Antibody recognition of a thiamine-binding protein from Nesterenkonia

An arginine lay among acidic neighbors on a helix of the thiamine-binding protein from Nesterenkonia. Together with an adjacent helix and nearby loops, it formed the site addressed by an antibody Fv.

Target sequence: MLVAFSVAPATADTPEGSVSAAVAEAVRIVRASGLPHETTSMFTTLEGEWDEVFEVIRRATDAVTAVSSRVSLVIKADIRPGFTHQLTEKVTRLEQQLNRE

Starting design: VH: QVQLVQSGAEVKKPGASVKVSCKASGYTFTTFPISWVRQAPGQGLEWMGWIDPYKSKTSYNQKLQGRVTMTTDTSTSTAYMELRSLRSDDTAVYYCARYLGIFNYGFAYWGQGTLVTVSS VL: DIVMTQSPDSLAVSLGERATINCKSSQSLFKEYKQKNYLTWYQQKPGQPPKLLIYWASTRASGVPDRFSGSGSGTDFTLTISSLQAEDVAVYYCQSSNKDSSTFGQGTKLEIK

Predicted complex (target, then binder):
């Protein structure tokens, strides 16, 4: 499955330094998962099996709940049984179209 | 630099218990699971189980289930393996090993090993 | 439970020659969603802990010389040392991994002929 998620504090009272540390921890968790992933300014996209993707999302969310009493989590999943490599193929096709060297 | 430093060698009598420690450094302890692997003299590697310090989840080799307990102390970045009701065939070098990633892709870093000798 | 079988149990190879070690699993180690085989190779020298050589069947770990390579997919895997050196004398283990467990092969002892 291909999943995009975003996790952020939903309160105004969380210290900015604590938010930066929590975001850094979430990025470390995504990188340590070994799942195909891409992080943009708004979302992190993962590809994997149901249990793996949601374990990564759960751990990343916990990093933010450690510093915020309220957290906003947005998840969008594209579930196509029997299909794989969707993240790599989409990025590779785009890179090939943009690269004329 | 990632390091796993284990407690020293132990000599035990049959029926006793042993608790081996594994102190981790150089990384965020709660990010990666730790596995325990033993090797009897002149023998191959036998996987014993793993512990994920993230919420203390465990899984044990079925052959050892009931005799082994794995724990962590996150305040000291230390993993523990306790083997109870020791037998002479539990004589082995016991290793702790850290996972390569969050999920089981193999063991990237190994402790120096702890010799446990069980003799009458 | 996955059973891992290595062949041969021991192997003697002349310096500079190719060494080949095989590993067979009782179940496919290929995970289609990642396009990876969950097969790992270790080197263990006497008196030392195992050292990670190759993971995902063919990816060399950091600091592992280019003469080491892994290949294969599904149930059949091969570790190749393209030009054997004296320091390559060791026991080599394959390992399968799944969600909750790991299994080692019985090991292959590599010696200089």
């Amino acid at each position: 499955m291909l999943v995009a998620f975003s996790v952020a504090p939903a309160t105004a009272d969380t210290p900015e330094g604590s938010v930066s540390a929590a975001v850094a921890e979430a990025v470390r968790i995504v990188r340590a998962s070994g799942l195909p992933h891409e992080t943009t300014s708004m979302f992190t996209t993962l590809e994997g099996e149901w249990d793996e993707v949601f374990e990564v999302i759960r751990r990343a969310t916990d990093a933010v709940t450690a510093v915020s009493s309220r957290v906003s989590l947005v998840i969008k999943a594209d579930i196509r049984p029997g299909f794989t490599h969707q993240l790599t193929e989409k990025v590779t096709r785009l890179e090939q179209q943009l690269n004329r060297e | 630099q990632v390091q796993l430093v284990q407690s020293g060698a132990e000599v035990k009598k049959p029926g006793a218990s042993v608790k081996v420690s594994c102190k981790a450094s150089g990384y965020t302890f709660t990010t990666f699971p730790i596995s325990w692997v033993r090797q009897a003299p002149g023998q191959g590697l036998e996987w014993m189980g793993w512990i994920d310090p993230y919420k203390s989840k465990t899984s044990y080799n079925q052959k050892l289930q009931g005799r082994v307990t794995m724990t962590t102390d996150t305040s000291t970045s230390t993993a523990y393996m306790e083997l109870r009701s020791l037998r002479s065939d539990d004589t082995a070098v016991y290793y702790c090993a850290r996972y390569l990633g969050i999920f089981n892709y193999g063991f990237a870093y190994w402790g120096q090993g702890t010799l446990v000798t069980v003799s009458s | 439970d996955i059973v891992m079988t290595q062949s041969p149990d021991s192997l003697a190879v002349s310096l500079g020659e190719r060494a080949t070690i095989n590993c067979k699993s009782s179940q496919s180690l290929f995970k289609e969603y990642k396009q990876k085989n969950y097969l790992t190779w270790y080197q263990q020298k006497p008196g030392q802990p195992p050292k990670l050589l190759i993971y995902w069947a063919s990816t060399r770990a950091s600091g592992v010389p280019d003469r080491f390579s892994g290949s294969g997919s599904g149930t059949d895997f091969t570790l190749t040392i393209s030009s054997l050196q004296a320091e390559d004398v060791a026991v080599y283990y394959c390992q399968s991994s799944n969600k909750d467990s790991s299994t080692f092969g019985q090991g292959t002892k590599l010696e200089i002929k």

All structures were computed, and each change in binding reflects how a predictive model rated the variant's interface, not a measurement. The prefixes H: and L: mark the antibody's heavy and light chains, each numbered sequentially, and unprefixed residues belong to the target. Each trial was compared with the parent sequence, the best design up to that point, and only improvements were carried forward.

The first trial made the change H:F32->W in CDR-H1, where the phenylalanine rested against A32 on a target helix. Predicted affinity fell sharply. The variant could not be placed reliably on the target, perhaps because the larger indole did not fit there.

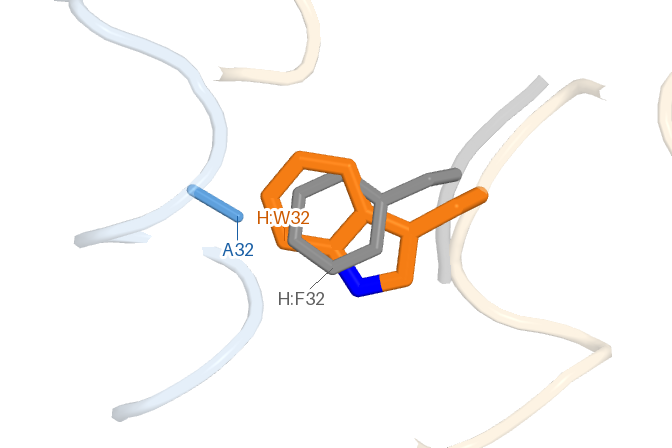
H:F32->W beside A32, with the variant laid onto the parent's pose, the old side chain gray, the new one orange and the target blue. These views use one predicted model apiece and draw its polar contacts as dashes; some don't hold up in repeat predictions, and the text doesn't count them.

The second trial combined H:K55->Y in CDR-H2 with H:G106->A in CDR-H3. The lysine formed a salt bridge with D62 but lay near the like charge of R58, while the glycine made no lasting target contact. The pair was predicted to improve binding and entered the parent sequence. H:Y55 hydrogen-bonded to E55 and lay against E55 and R58, whereas H:A106 stayed off the target. The pose shifted, costing the salt bridges from H:D52 to R59 and L:K99 to D51, and the hydrogen bond from L:Y33 to E52. A neutral ring plausibly suited this patch of mixed charge, but neither change was tested alone.

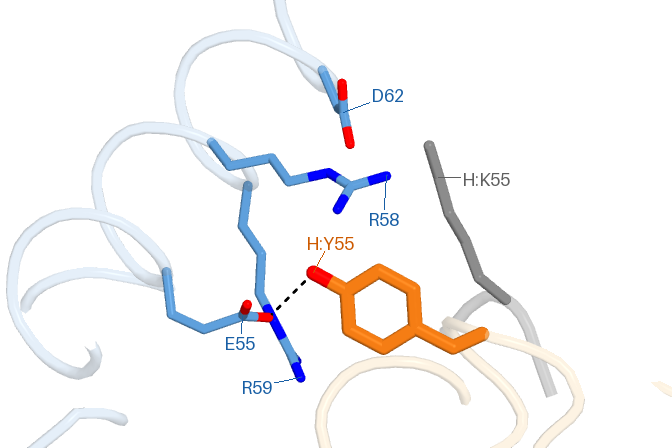
H:K55->Y with target residues E55, R58, R59 and D62.

Next came H:Y54->R in CDR-H2, replacing a tyrosine that leaned on R59 and hydrogen-bonded to D62. The change was predicted to destabilize the complex severely, and no dependable pose emerged. Although arginine could in principle pair with D62, it removed the ring and probably brought positive charge too near R58 and R59.

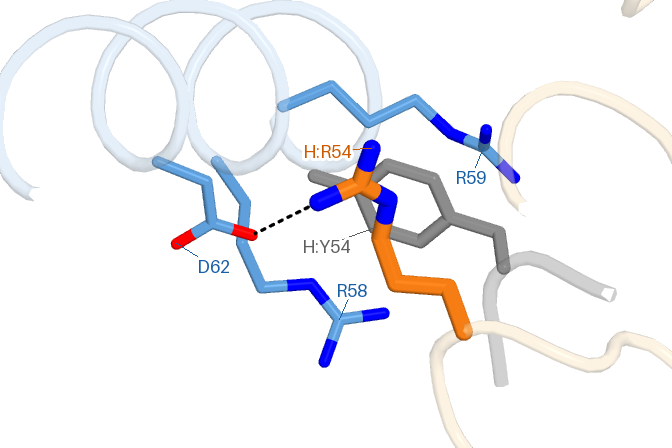
H:Y54->R with target residues R58, R59 and D62.

The fourth trial paired H:Y54->P with L:Y33->W in CDR-L1. The heavy-chain tyrosine touched R59 and D62, and the light-chain one lay against the loop residue E49. Together the changes were expected to reduce affinity greatly, leaving the binding mode uncertain. Proline lacks the hydroxyl and constrains the backbone, while tryptophan adds bulk, so either could have been responsible.

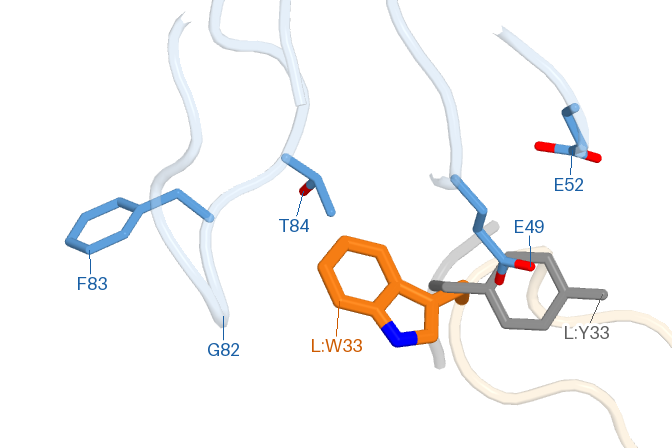
L:Y33->W with target residues E49, E52, G82, F83 and T84.

The fifth trial altered CDR-H3 with H:I102->T and H:F103->T. The isoleucine contacted A32 and S33 and made a backbone-to-backbone hydrogen bond with A32, while the phenylalanine nestled among S33, L35, E52, E55 and V56. Predicted affinity dropped steeply, and the model found no convincing arrangement. Small polar side chains presumably buried too little nonpolar surface between the helices, though their effects could not be separated.

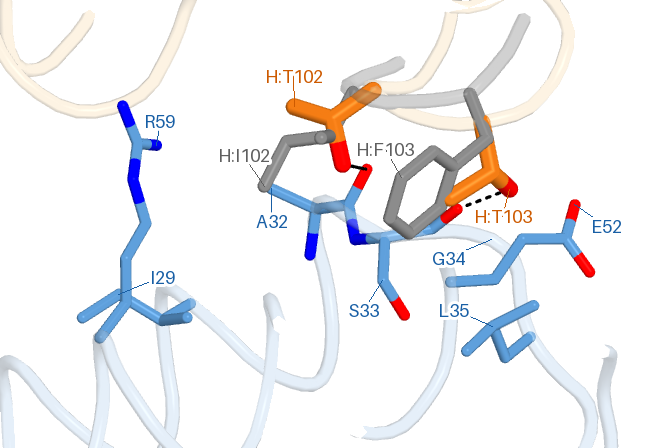
H:I102->T and H:F103->T with target residues I29, A32, S33, G34, L35, E52 and R59.

The same residues, with the same contacts, were then changed by H:I102->L and H:F103->W. This combination was predicted to be very harmful and gave no trustworthy pose. Both replacements were hydrophobic, which suggested that shape mattered too: leucine branches farther from the backbone, and tryptophan needs more room. Which mattered more remained unknown.

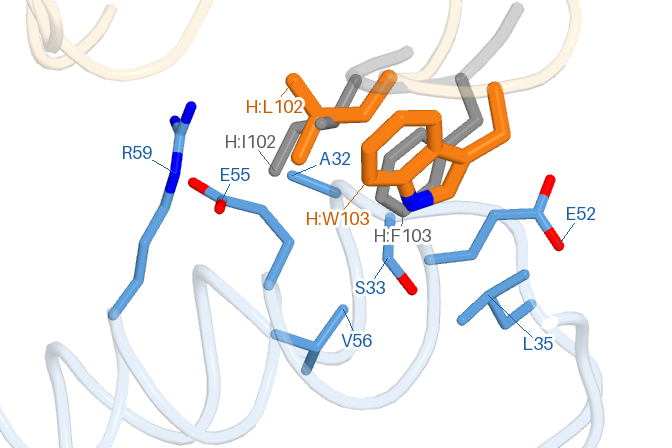
H:I102->L and H:F103->W with target residues A32, S33, L35, E52, E55, V56 and R59.

The seventh trial repeated H:F32->W in the current parent sequence, where the phenylalanine only grazed A32. It was predicted to impair binding severely, again without a settled pose. So slight a contact hardly explained this, and the ring may also have supported the antibody's own loops.

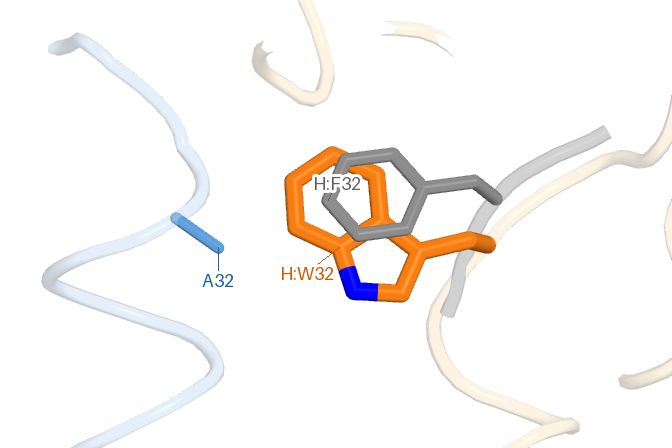
H:F32->W beside target residue A32.

The eighth trial introduced L:Y33->D, replacing the tyrosine that lay against E49. Predicted affinity rose, and the change was kept. The aspartate scarcely reached E49, while neighboring L:K34 settled against that residue and lost its salt bridge with E52. The contacts did not readily explain the gain, particularly with an acid placed near an acid, but removing the ring may have eased the loop's fit.

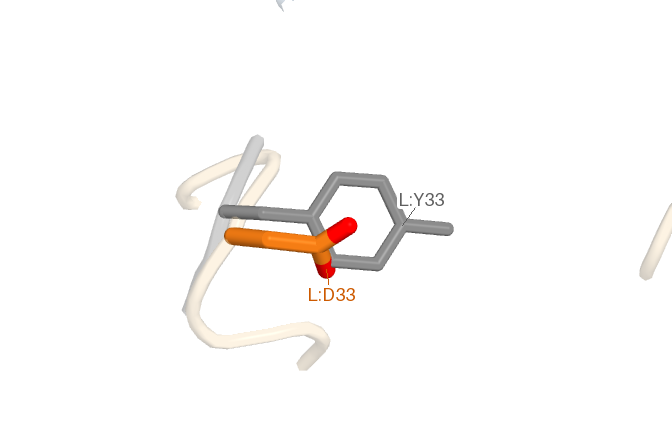
L:Y33->D, with the old binder laid onto the new pose and no target residue near enough to be drawn.

H:Y54->S then replaced the tyrosine spanning R59 and D62. A large loss of affinity was predicted, and the variant found no well-defined position. Serine kept a hydroxyl but was probably too short to reach D62 or cover R59. As with arginine, loss of the ring was a likely cause.

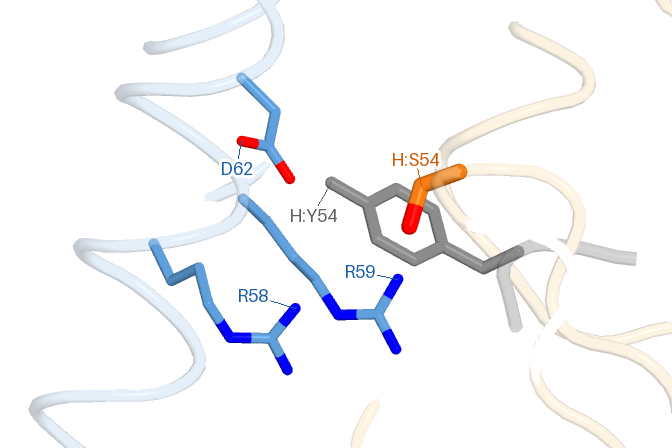
H:Y54->S with target residues R58, R59 and D62.

The tenth trial reversed a charge with L:D33->K, where the aspartate only brushed E49. The change was predicted to be harmless but no help, so the aspartate stayed. The lysine lay against E49 without forming a salt bridge, and L:K34 traded its contact with E49 for renewed pairing with E52. Charge seemed to count for little at this position.

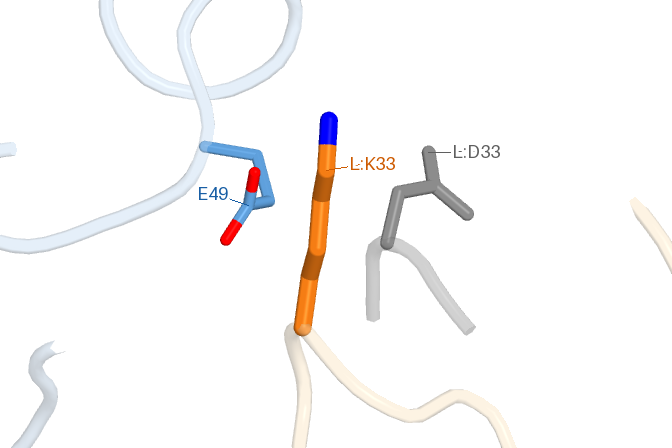
L:D33->K beside target residue E49.

In CDR-H1, H:T31->F replaced a threonine whose backbone hydrogen-bonded to R59. Predicted affinity fell. The backbone bond survived, and the ring added contacts with E25, R28 and I29, so no lost interaction accounted for the decline. Covering charged side chains with a nonpolar ring may have cost more than the added packing returned.

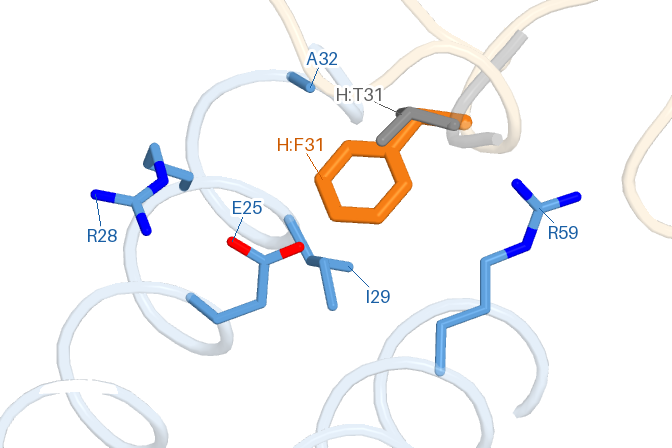
H:T31->F with target residues E25, R28, I29, A32 and R59.

The twelfth trial made H:G101->A in CDR-H3, where the glycine lightly touched A32. This was expected to enhance affinity and joined the parent sequence. The alanine only skimmed A32, S33 and G34, but H:F103 gained a backbone-to-backbone hydrogen bond with S33 while losing contact with V56, and L:K34 regained its salt bridge with E52. Because alanine is less flexible than glycine, it may have steadied the loop in a shape that matched the helix end.

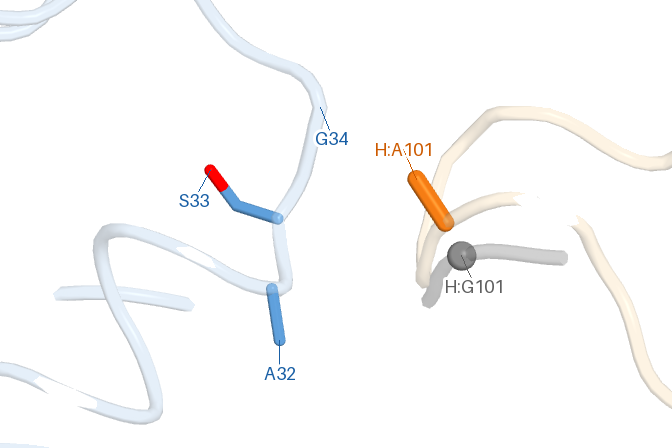
H:G101->A with target residues A32, S33 and G34.

The next change, H:I102->S, removed the side chain lying against A32 and S33. It was predicted to destabilize the complex greatly, and no credible pose remained. Serine could in principle make the same backbone bond to A32, so the isoleucine's nonpolar bulk was probably needed to hold the loop in place.

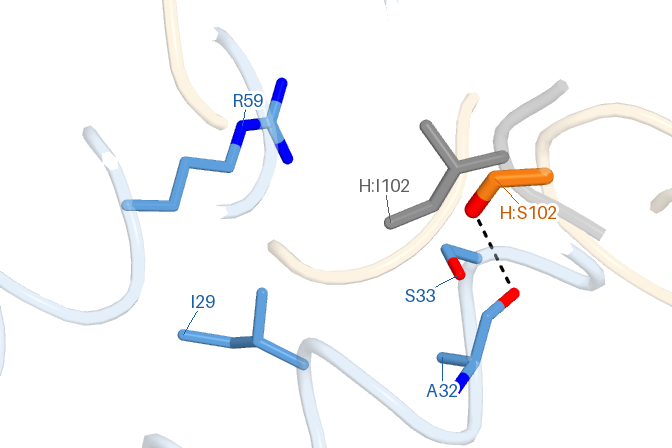
H:I102->S with target residues I29, A32, S33 and R59.

The fourteenth trial applied L:D33->T to the aspartate, which now sat close to the like charge of E49. The change was predicted to be helpful and was retained. Threonine both packed against E49 and hydrogen-bonded to it. Since lysine had brought no gain, relief of repulsion was an incomplete explanation, and a compact hydrogen-bond donor seemed the better match.

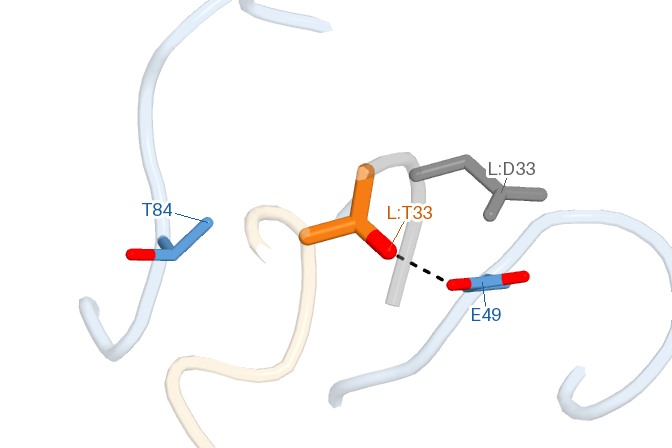
L:D33->T with target residues E49 and T84.

H:F103->I replaced the ring that contacted S33, L35, E52 and E55, at a position whose backbone bonded to S33. Predicted affinity fell sharply. Isoleucine preserved the backbone bond and the contacts with L35 and E52, but no longer packed against S33 or E55. The broad, flat ring apparently spanned a gap that a shorter, branched side chain could not.

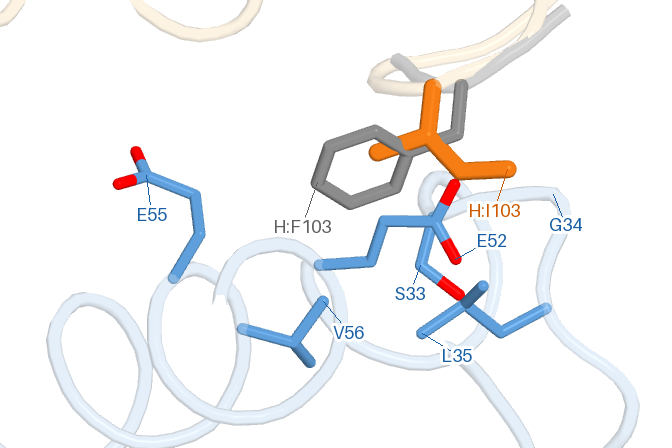
H:F103->I with target residues S33, G34, L35, E52, E55 and V56.

H:I102->F exchanged the isoleucine resting on A32 and S33 for an aromatic residue. The change was predicted to impair binding. The backbone bond to A32 persisted, but the side chain left A32 and lay against S33 and R59. H:T31 lost its backbone bond to R59, and L:K34 its contact with E49. The ring probably supplied the bulk that serine lacked, but in a shape that disturbed neighboring interactions.

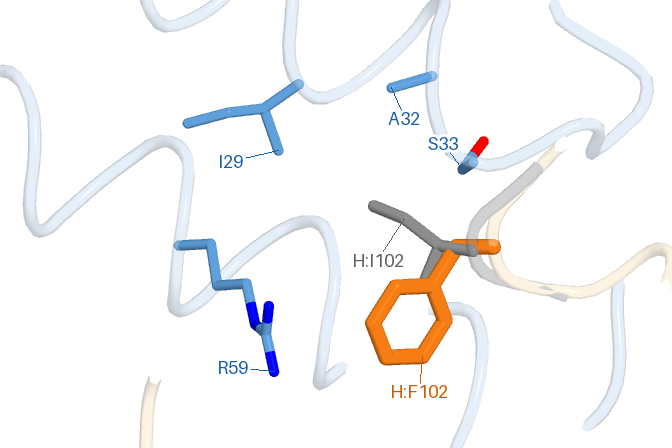
H:I102->F with target residues I29, A32, S33 and R59.

The best design overall carried H:K55->Y, H:G101->A, H:G106->A and L:Y33->T, the last reached by way of aspartate. It was predicted to bind far better than the starting design, with a confidently modelled interface.

Final design: VH: QVQLVQSGAEVKKPGASVKVSCKASGYTFTTFPISWVRQAPGQGLEWMGWIDPYYSKTSYNQKLQGRVTMTTDTSTSTAYMELRSLRSDDTAVYYCARYLAIFNYAFAYWGQGTLVTVSS VL: DIVMTQSPDSLAVSLGERATINCKSSQSLFKETKQKNYLTWYQQKPGQPPKLLIYWASTRASGVPDRFSGSGSGTDFTLTISSLQAEDVAVYYCQSSNKDSSTFGQGTKLEIK

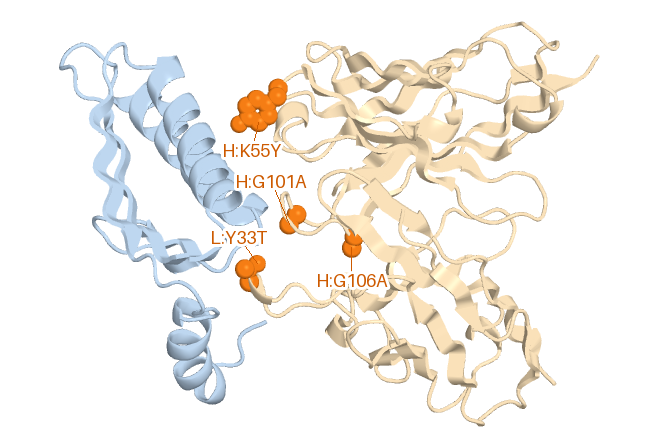
The whole final complex, with the target pale blue, the binder pale orange and the side chains that differ from the start as orange spheres.

The predictions favored a closely fitted CDR-H3, with isoleucine at H:102 and phenylalanine at H:103 packing around A32, S33 and L35 while their backbones bonded to A32 and S33. Alanine was preferred to glycine just before them. The charged helix favored tyrosine at H:54, against R59 and D62, with H:D52 again paired with R59 and the H:T31 backbone bonded to it. Tyrosine at H:55 appeared to suit E55 and R58, though it was only assessed together with H:A106. At the acidic edge, the predictions favored threonine at L:33 bonding to E49, flanked by L:K31 and L:K34 in salt bridges with E49 and E52. They argued against replacing H:Y54, changing the size or shape of H:I102 or H:F103, enlarging H:F32 to tryptophan, or putting phenylalanine at H:31.